# Antibody variants against the DNA mimic protein DMP19 domain

The target was a DNA mimic protein DMP19 C-terminal domain-containing protein from Actinoplanes, possibly represented here by a single domain.

Target sequence: MNVIDAVWKRACGHQGGGVGDRHLSALLLVHGAMLNGGAGTAVVGFDPAELRAAVEACEYFGLNGLASLFREIPAAAASADDEERLNAAFQDMDPDGLMVPAAFEDRYAATPEDFDPVAKRRFGRGER

The binder was an antibody Fv, numbered sequentially along each chain.

Starting sequences: VH: QITLKESGPTLVKPTQTLTLTCTFSGFRPNTGFMSMSWIRQPPGKALEWLASIGVLGRKEYNPSLKSRLTVTKDTSKNQVVLTMTNMDPVDTATYYCARGLFGSFDYWGQGTLVTVSS VL: DIQMTQSPSSLSTSVGDRVTITCRASQDIYNDLAWYQQKPGKAPKLLIYDATNLQSGVASRFSGSGSGTDFTFTISSLQPEDVATYFCQQVYDDATTFGQGTKLEIK

In silico complex, binder last:
């Protein structure tokens, strides 16, 4: 398991104390719900603080379009038209679900000090 | 429903290049923790990991076989392809395609036996 | 690379018995260990990940314990359908490696 996978896995378990770890955890929580069930799932799954934390995490990772979409998730609670619109916007923005993985890898490469160390991992074994 | 299926030749002559294709369905590429991997098992022997390819295209190879292996993917076809050069009778094995979840393989194809013989 | 040593290589016991299989890593792998079941002619099936976590859909009689270099796989009460070969796998290194397996049979 490489460093990128190790940090991601830790974030899924809400482990890691770095600012990058905390943002990744907050982002994966809401983004995962959007992938699995869309805005209707996300609006019932999270309180306002969790949604705000996900918006801040989007901004941390440079995902400002996704941040704007996440700010609108509460609208899905009151309107099926808003739920459908948000789901369509999400699909258009991230059709393959790869936007967050790519933004995370870029941010980790730029500021690895924002994440707790992964001393058990070796670097430089993979190629693209 | 998640499915993986290996396809390719079942008999290869020594020195030839083996090309295997894994076709998968029933899951979306969605996060950085998923990978597609090739693992082989000679009859009656331990499993040996060969290669992996991540959702963003990062490739990893077994260091002892790296010079003989190439893994690629075609996302539009839901396929991962393994190429292994200079086949030898000791390479006779069942070749598996598997989905990786943080290095553990949670879904496997049925496997395909490849025999390397004159 | 990281060598995984399983013990015993084979085991024959009775339905209802407790089964214990061990796996030792050549270096500290923390909790980065998986356990698999493989029946003849079939692909392996993941049972345990992260040394102790039961994979979804796997019977609760299967369990894993340990960390660092010494790991244990347990079947609390052997059932007839548990006849198989069991493998450990280290996932600490990108170059993942497997144990040689333990063949489990019923007397």
């Amino acid at each position: 398991m490489n460093v990128i996978d190790a940090v991601w896995k830790r974030a899924c378990g809400h482990q890691g104390g770095g600012v990058g770890d905390r943002h990744l955890s907050a982002l994966l929580l809401v983004h995962g719900a959007m992938l699995n069930g869309g805005a209707g799932t996300a609006v019932v799954g999270f309180d306002p603080a969790e949604l705000r934390a996900a918006v801040e995490a989007c901004e941390y990772f440079g995902l400002n379009g996704l941040a704007s979409l996440f700010r609108e998730i509460p609208a899905a609670a009151a309107s099926a038209d808003d739920e459908e619109r948000l789901n369509a916007a999400f699909q258009d923005m991230d059709p393959d679900g790869l936007m967050v993985p790519a933004a995370f890898e870029d941010r980790y490469a730029a500021t690895p000090e924002d994440f707790d160390p992964v001393a058990k991992r070796r670097f430089g074994r993979g190629e693209r | 429903q998640i499915t993986l299926k290996e396809s390719g030749p079942t008999l290869v002559k020594p020195t030839q290049t083996l090309t295997l294709t894994c076709t998968f369905s029933g899951f979306r590429p969605n996060t950085g923790f998923m990978s597609m991997s090739w693992i082989r098992q000679p009859p009656g022997k331990a499993l040996e990991w060969l290669a992996s390819i991540g959702v963003l295209g990062r490739k990893e190879y077994n260091p002892s076989l790296k010079s003989r292996l190439t893994v690629t993917k075609d996302t539009s076809k839901n396929q991962v392809v393994l190429t292994m050069t200079n086949m030898d009778p000791v390479d006779t094995a069942t070749y598996y395609c598997a989905r990786g979840l943080f290095g553990s393989f949670d879904y496997w194809g049925q496997g395909t036996l490849v025999t390397v013989s004159s | 690379d990281i060598q995984m040593t399983q013990s015993p290589s084979s085991l024959s016991t009775s339905v209802g018995d407790r089964v214990t299989i061990t796996c030792r890593a050549s270096q500290d792998i923390y909790n980065d260990l998986a356990w698999y079941q493989q029946k003849p002619g079939k692909a392996p099936k993941l049972l345990i990940y992260d040394a102790t976590n039961l994979q979804s859909g796997v019977a609760s009689r299967f369990s894993g314990s340990g960390s660092g270099t010494d790991f244990t796989f347990t079947i609390s009460s052997l059932q007839p359908e548990d006849v198989a070969t069991y493998f450990c796998q280290q996932v600490y290194d990108d170059a993942t490696t497997f144990g040689q397996g333990t063949k489990l049979e019923i007397k």

The site on the target brought together the amino terminus, a helix bearing Asp5, Trp8 and Lys9, and a helical stretch from Leu98 to Glu105. Flanking these were a loop at Pro95 to Gly97 and a strongly basic loop from Ala119 to Arg125.

All structures, and all gains, losses and neutral effects, were computational estimates rather than measurements. Each step was made on the current lead, the best design up to that point, and compared with it.

## 1. Heavy-chain Val55 and light-chain Asp32

Leucine in place of heavy-chain Val55, with asparagine in place of light-chain Asp32, sharply reduced predicted binding. Val55 in CDR-H2 had rested against target Leu98, while Asp32 in CDR-L1 had formed a salt bridge with target Arg121. The variant could not be placed reliably on the target. Losing the charge was a plausible cause, but the larger leucine might also have contributed. Neither was kept.

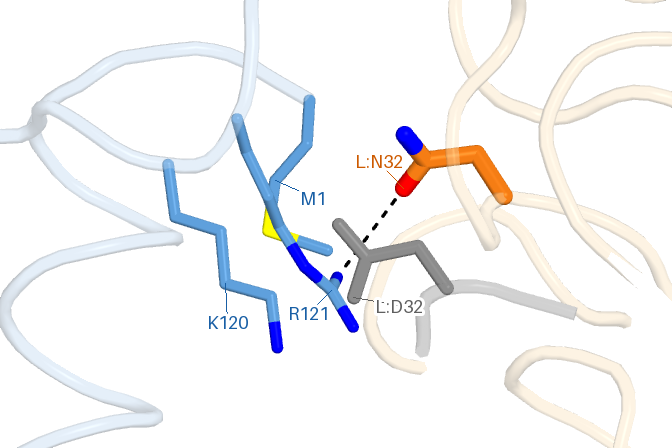
Asparagine (orange) in place of light-chain Asp32 (gray), with target Met1, Lys120 and Arg121 (blue). Dashes in these pictures mark polar contacts in a single prediction; the discussion ignores those that don't recur across predictions.

## 2. Heavy-chain Arg58

Histidine in place of heavy-chain Arg58 was predicted to be very harmful and was dropped. This CDR-H2 arginine had paired with target Glu105, despite lying near the like charge of target Arg128. No dependable complex emerged with histidine, which is shorter and mostly neutral and probably could not maintain the salt bridge.

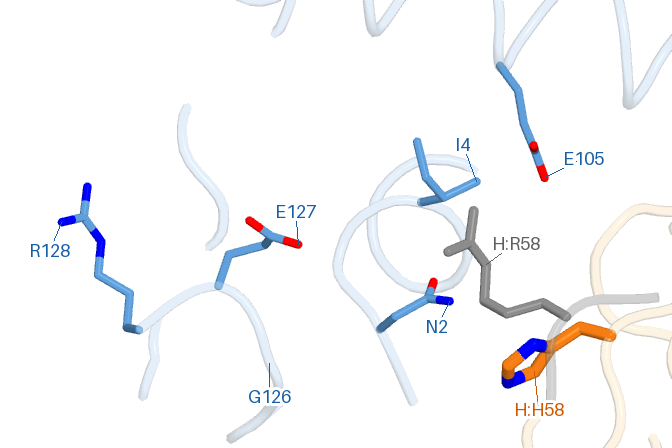
Histidine in place of heavy-chain Arg58, with target Asn2, Ile4, Glu105 and Gly126 to Arg128.

## 3. Heavy-chain Phe102

With glutamine in place of heavy-chain Phe102, the antibody was far less likely to bind, by the model. The CDR-H3 ring had nestled against target Met1, Asp5, Trp8 and Lys9. The variant's position was uncertain, but a flexible polar amide was presumably a poor substitute for that broad nonpolar face. Phenylalanine stayed.

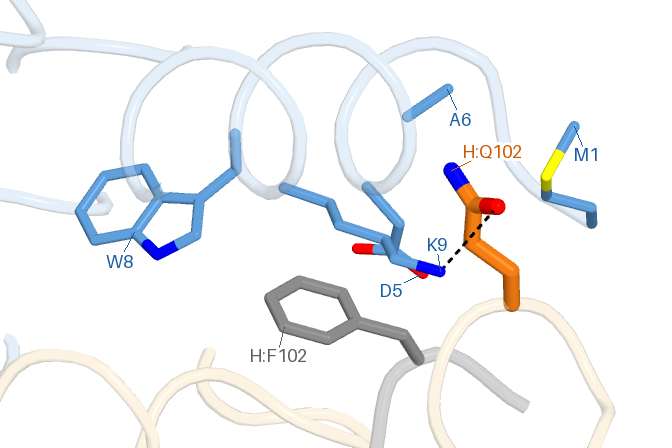
Glutamine in place of heavy-chain Phe102, with target Met1, Asp5, Ala6, Trp8 and Lys9.

## 4. Light-chain Tyr92 and Asp93

Aspartate in place of light-chain Tyr92 and glutamate in place of light-chain Asp93 together reduced predicted binding greatly. In CDR-L3, Tyr92 had lain against target Arg121 and hydrogen-bonded to the Lys120 backbone, while Asp93 had formed salt bridges with target Arg122 and Arg125. The pair gave no trustworthy binding mode and was discarded. Extra negative charge beside the basic loop apparently did not make up for the lost ring, although the longer acid at 93 could have shared the blame.

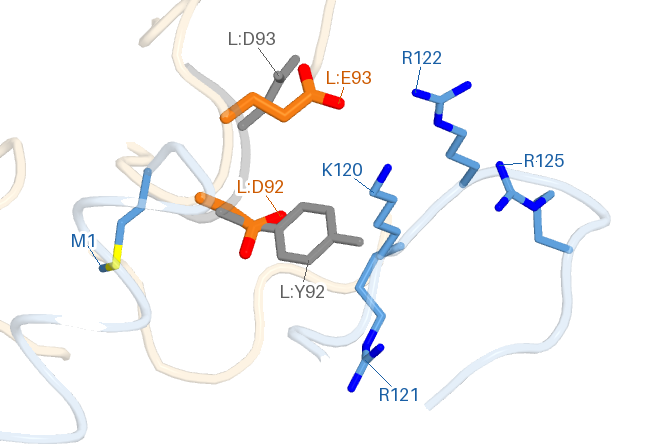
Aspartate and glutamate in place of light-chain Tyr92 and Asp93, with target Met1, Lys120, Arg121, Arg122 and Arg125.

## 5. Heavy-chain Gly57

Proline in place of heavy-chain Gly57 was predicted to be severely harmful. The glycine had made no consistent contact with the target, and the variant could not be positioned with confidence, so contacts did not explain the loss. Proline restricts the backbone and may have distorted CDR-H2 between Leu56 and Arg58, both of which touched the target. The current lead stood.

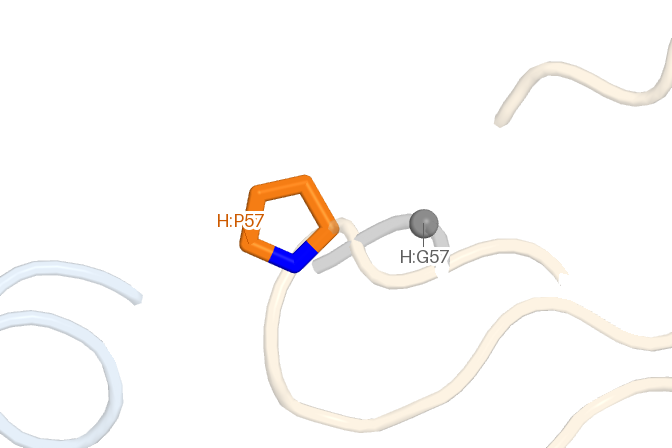
Proline in place of heavy-chain Gly57, with no target residue near enough to draw.

## 6. Heavy-chain Tyr61

Glutamine in place of heavy-chain Tyr61 left predicted binding essentially unchanged. The tyrosine, at the far end of CDR-H2, had no lasting contact with the target, and glutamine only grazed target Glu127. That fitted a peripheral position, and the mutation was not carried forward.

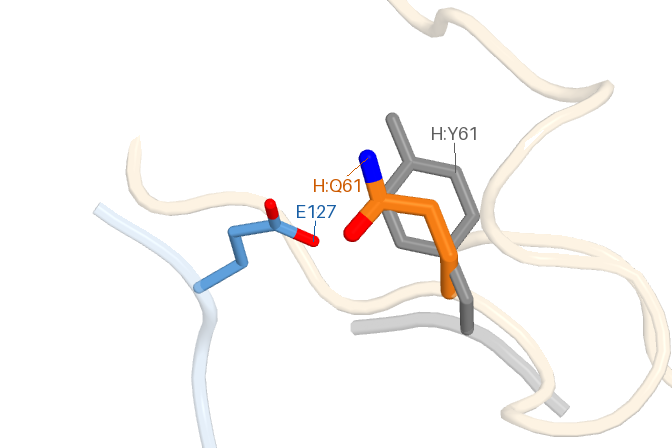
Glutamine in place of heavy-chain Tyr61, with target Glu127.

## 7. Heavy-chain Gly57

Arginine in place of heavy-chain Gly57 made the antibody less likely to bind, by the model, and was set aside. There was no steady glycine contact to lose and no reliable new complex to inspect. Added bulk, or a positive charge next to heavy-chain Arg58, may have been unfavorable, though less so than proline.

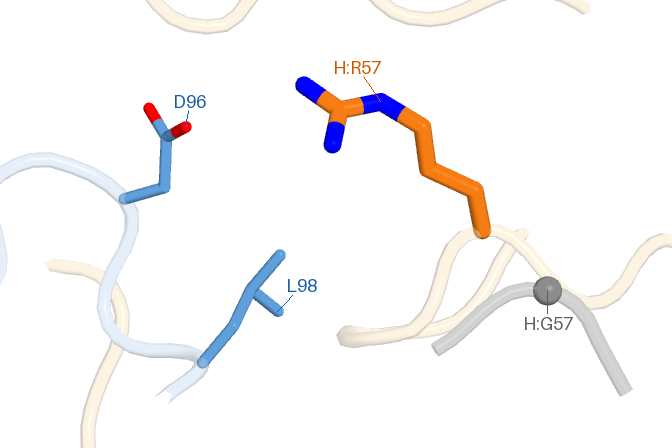
Arginine in place of heavy-chain Gly57, with target Asp96 and Leu98.

## 8. Light-chain Tyr92

Phenylalanine in place of light-chain Tyr92 improved predicted binding, and this variant became the current lead. The hydrogen bond to the target's Lys120 backbone disappeared, but the ring packed against both Lys120 and Arg121, and the residue's backbone hydrogen-bonded to Arg121. Light-chain Tyr30 also gained contact with target Ala119. Removing the hydroxyl seemed to let the ring settle better along the nonpolar stems of those basic side chains.

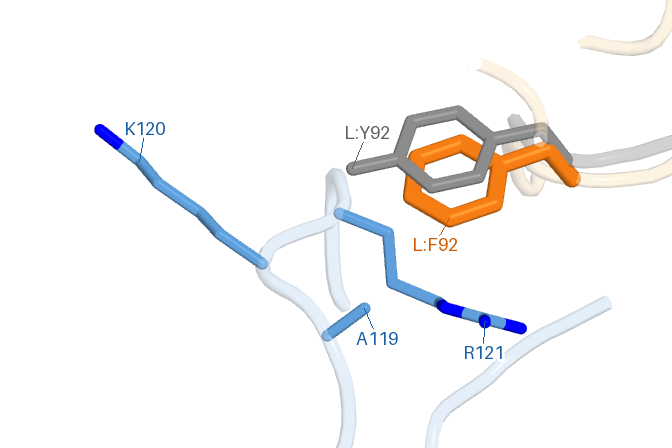
Phenylalanine in place of light-chain Tyr92, with target Ala119, Lys120 and Arg121.

## 9. Light-chain Asp94

Valine in place of light-chain Asp94 was predicted to be helpful and was retained alongside Phe92. In the current lead, this CDR-L3 aspartate had touched target Asn2 and hydrogen-bonded to the backbones of Asn2 and Gly124. Valine kept the packing against Asn2 and reached target Phe123, which now also met heavy-chain Pro63 and light-chain Ala95. This small hydrophobic cluster apparently outweighed the lost hydrogen bonds and the loss of the salt bridge from light-chain Asp93 to target Arg122.

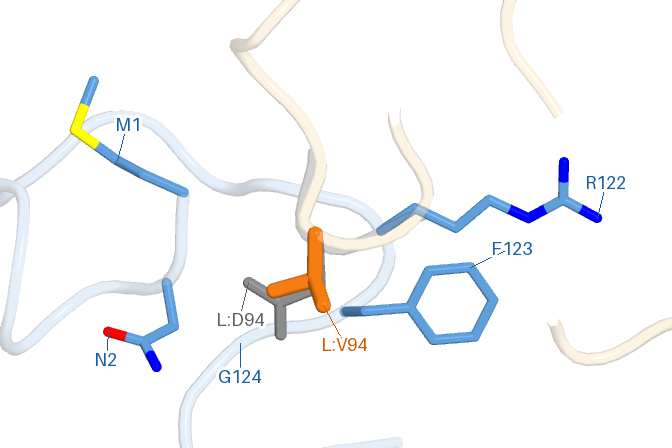
Valine in place of light-chain Asp94, with target Met1, Asn2, Arg122, Phe123 and Gly124.

## 10. Light-chain Asp32 and Asp50

With glycine in place of light-chain Asp32 and arginine in place of light-chain Asp50, predicted binding fell steeply. Asp32 had paired with target Arg121, and Asp50 in CDR-L2 with target Lys9. No convincing complex was obtained. Deleting one acid and reversing the other's charge probably spoiled the match to these basic residues, though the effects could not be separated. Both aspartates stayed.

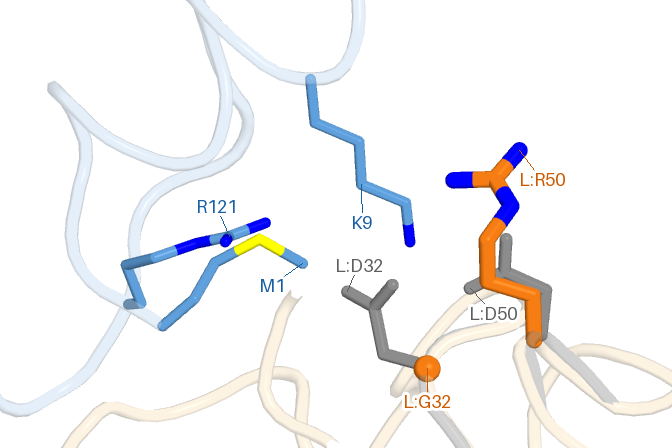
Glycine and arginine in place of light-chain Asp32 and Asp50, overlaid on the earlier design's pose, with target Met1, Lys9 and Arg121.

## 11. Heavy-chain Phe33 and Gly57

Glycine in place of heavy-chain Phe33, with aspartate in place of heavy-chain Gly57, greatly improved predicted binding, and both entered the current lead. Phe33 in CDR-H1 had by then been lying against target Ile4, Trp8, Pro101, Phe104 and Glu105, whereas glycine merely brushed Asp5. Position 57 made no stable target contact before or after. Elsewhere, heavy-chain Val55 left target Leu98, while heavy-chain Arg28 came against target Asp96 and hydrogen-bonded to its backbone.

Removing the ring may have let CDR-H1 reseat against that target loop. Asp57 might instead, or additionally, have helped through its charge or the shape of CDR-H2, so neither mutation could take sole credit.

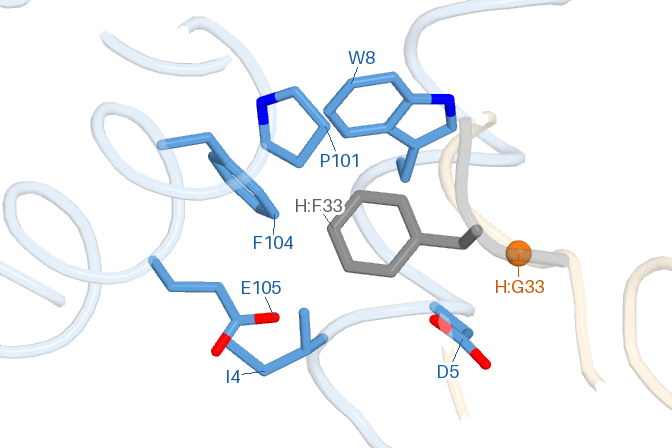
Glycine in place of heavy-chain Phe33, with target Ile4, Asp5, Trp8, Pro101, Phe104 and Glu105.

## 12. Light-chain Phe92 and Asp93

Tryptophan in place of light-chain Phe92, with glutamine in place of light-chain Asp93, was predicted to be harmless but did not displace the current lead. Tryptophan preserved the contacts with target Ala119 and Arg121 but not Lys120. Glutamine gave up the aspartate's contacts with target Arg122, and light-chain Tyr30 lost target Ala119. Both mutated positions kept their backbone hydrogen bonds to target Met1, suggesting that these and an aromatic ring at 92 mattered more than the acid at 93.

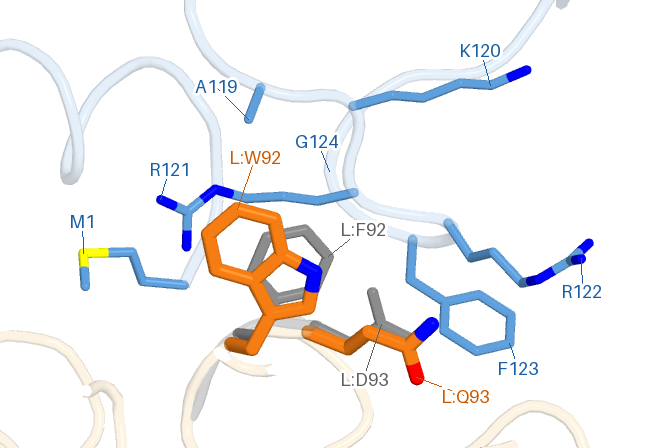
Tryptophan and glutamine in place of light-chain Phe92 and Asp93, with target Met1 and Ala119 to Gly124.

## 13. Light-chain Val91

With threonine in place of light-chain Val91, predicted binding was about the same, and valine was retained. Either residue made a main-chain hydrogen bond from CDR-L3 to the backbone of target Met1, which probably explained why a similarly shaped side chain was tolerated. Heavy-chain Arg58 approached the like charges of target Arg125 and Arg128, touching the former, and light-chain Asp93 lost its hydrogen bond to target Arg122, with no evident net effect.

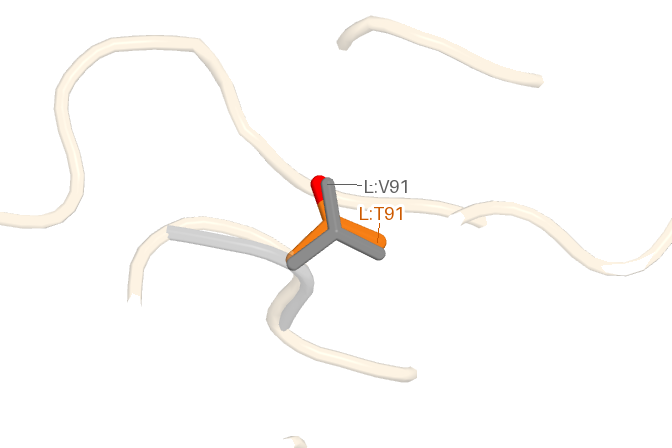
Threonine in place of light-chain Val91, with no target residue close enough to show.

## 14. Heavy-chain Gly33

Leucine in place of heavy-chain Gly33 reduced predicted binding and was not kept. Where glycine had scarcely reached target Asp5, leucine packed against Ile4, Asp5, Trp8 and Pro101. Heavy-chain Asn30 and Leu56 also gained contacts with target Leu98 and Arg128, respectively. However, heavy-chain Arg28 lost its hydrogen bonds to the target backbone at Pro95 and Asp96, along with its packing against Asp96. Because heavy-chain Asp57 was unchanged, this isolated a preference for glycine over leucine, and suggested that bulk at 33 kept Arg28 from a more valuable interaction.

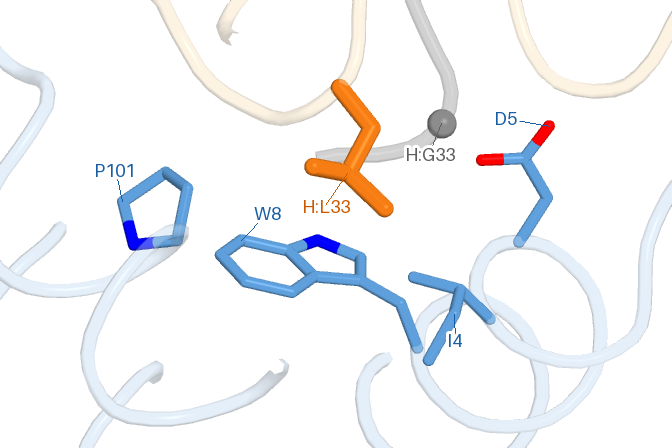
Leucine in place of heavy-chain Gly33, with target Ile4, Asp5, Trp8 and Pro101.

## The resulting design

The best design overall came from step 11 and was far more likely to bind than the start, by the model. It carried phenylalanine and valine in place of light-chain Tyr92 and Asp94, and glycine and aspartate in place of heavy-chain Phe33 and Gly57.

Final sequences: VH: QITLKESGPTLVKPTQTLTLTCTFSGFRPNTGGMSMSWIRQPPGKALEWLASIGVLDRKEYNPSLKSRLTVTKDTSKNQVVLTMTNMDPVDTATYYCARGLFGSFDYWGQGTLVTVSS VL: DIQMTQSPSSLSTSVGDRVTITCRASQDIYNDLAWYQQKPGKAPKLLIYDATNLQSGVASRFSGSGSGTDFTFTISSLQPEDVATYFCQQVFDVATTFGQGTKLEIK

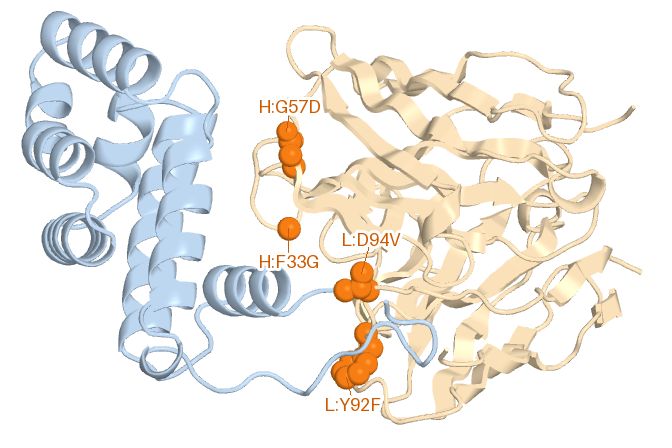
The whole final complex, with the target pale blue, the binder pale orange and side chains differing from the start as orange spheres.

## What the predictions favored

On the heavy chain, the predictions favored aromatic Phe102 against the target's Trp8 helix and the long, positive Arg58 opposite target Glu105, with nonpolar Leu56 packed alongside. They preferred glycine at 33, apparently freeing Arg28 to reach the target backbone at Pro95 and Asp96. Aspartate at 57 fitted this arrangement, although its own contribution remained unknown.

On the light chain, they favored acids at 32 and 50 facing target Arg121 and Lys9, phenylalanine or tryptophan at 92 along the basic loop, and nonpolar valine at 94 beside target Phe123. The backbone of residues 91 to 93 held target Met1, leaving some side-chain freedom at 91 and 93.

The changes to avoid were proline or arginine at heavy-chain 57, histidine at 58, glutamine at 102, and combinations that removed the light-chain acids at 32 and 50 or the ring at 92. Bulk at heavy-chain 33 was also disfavored, even though it touched more of the target.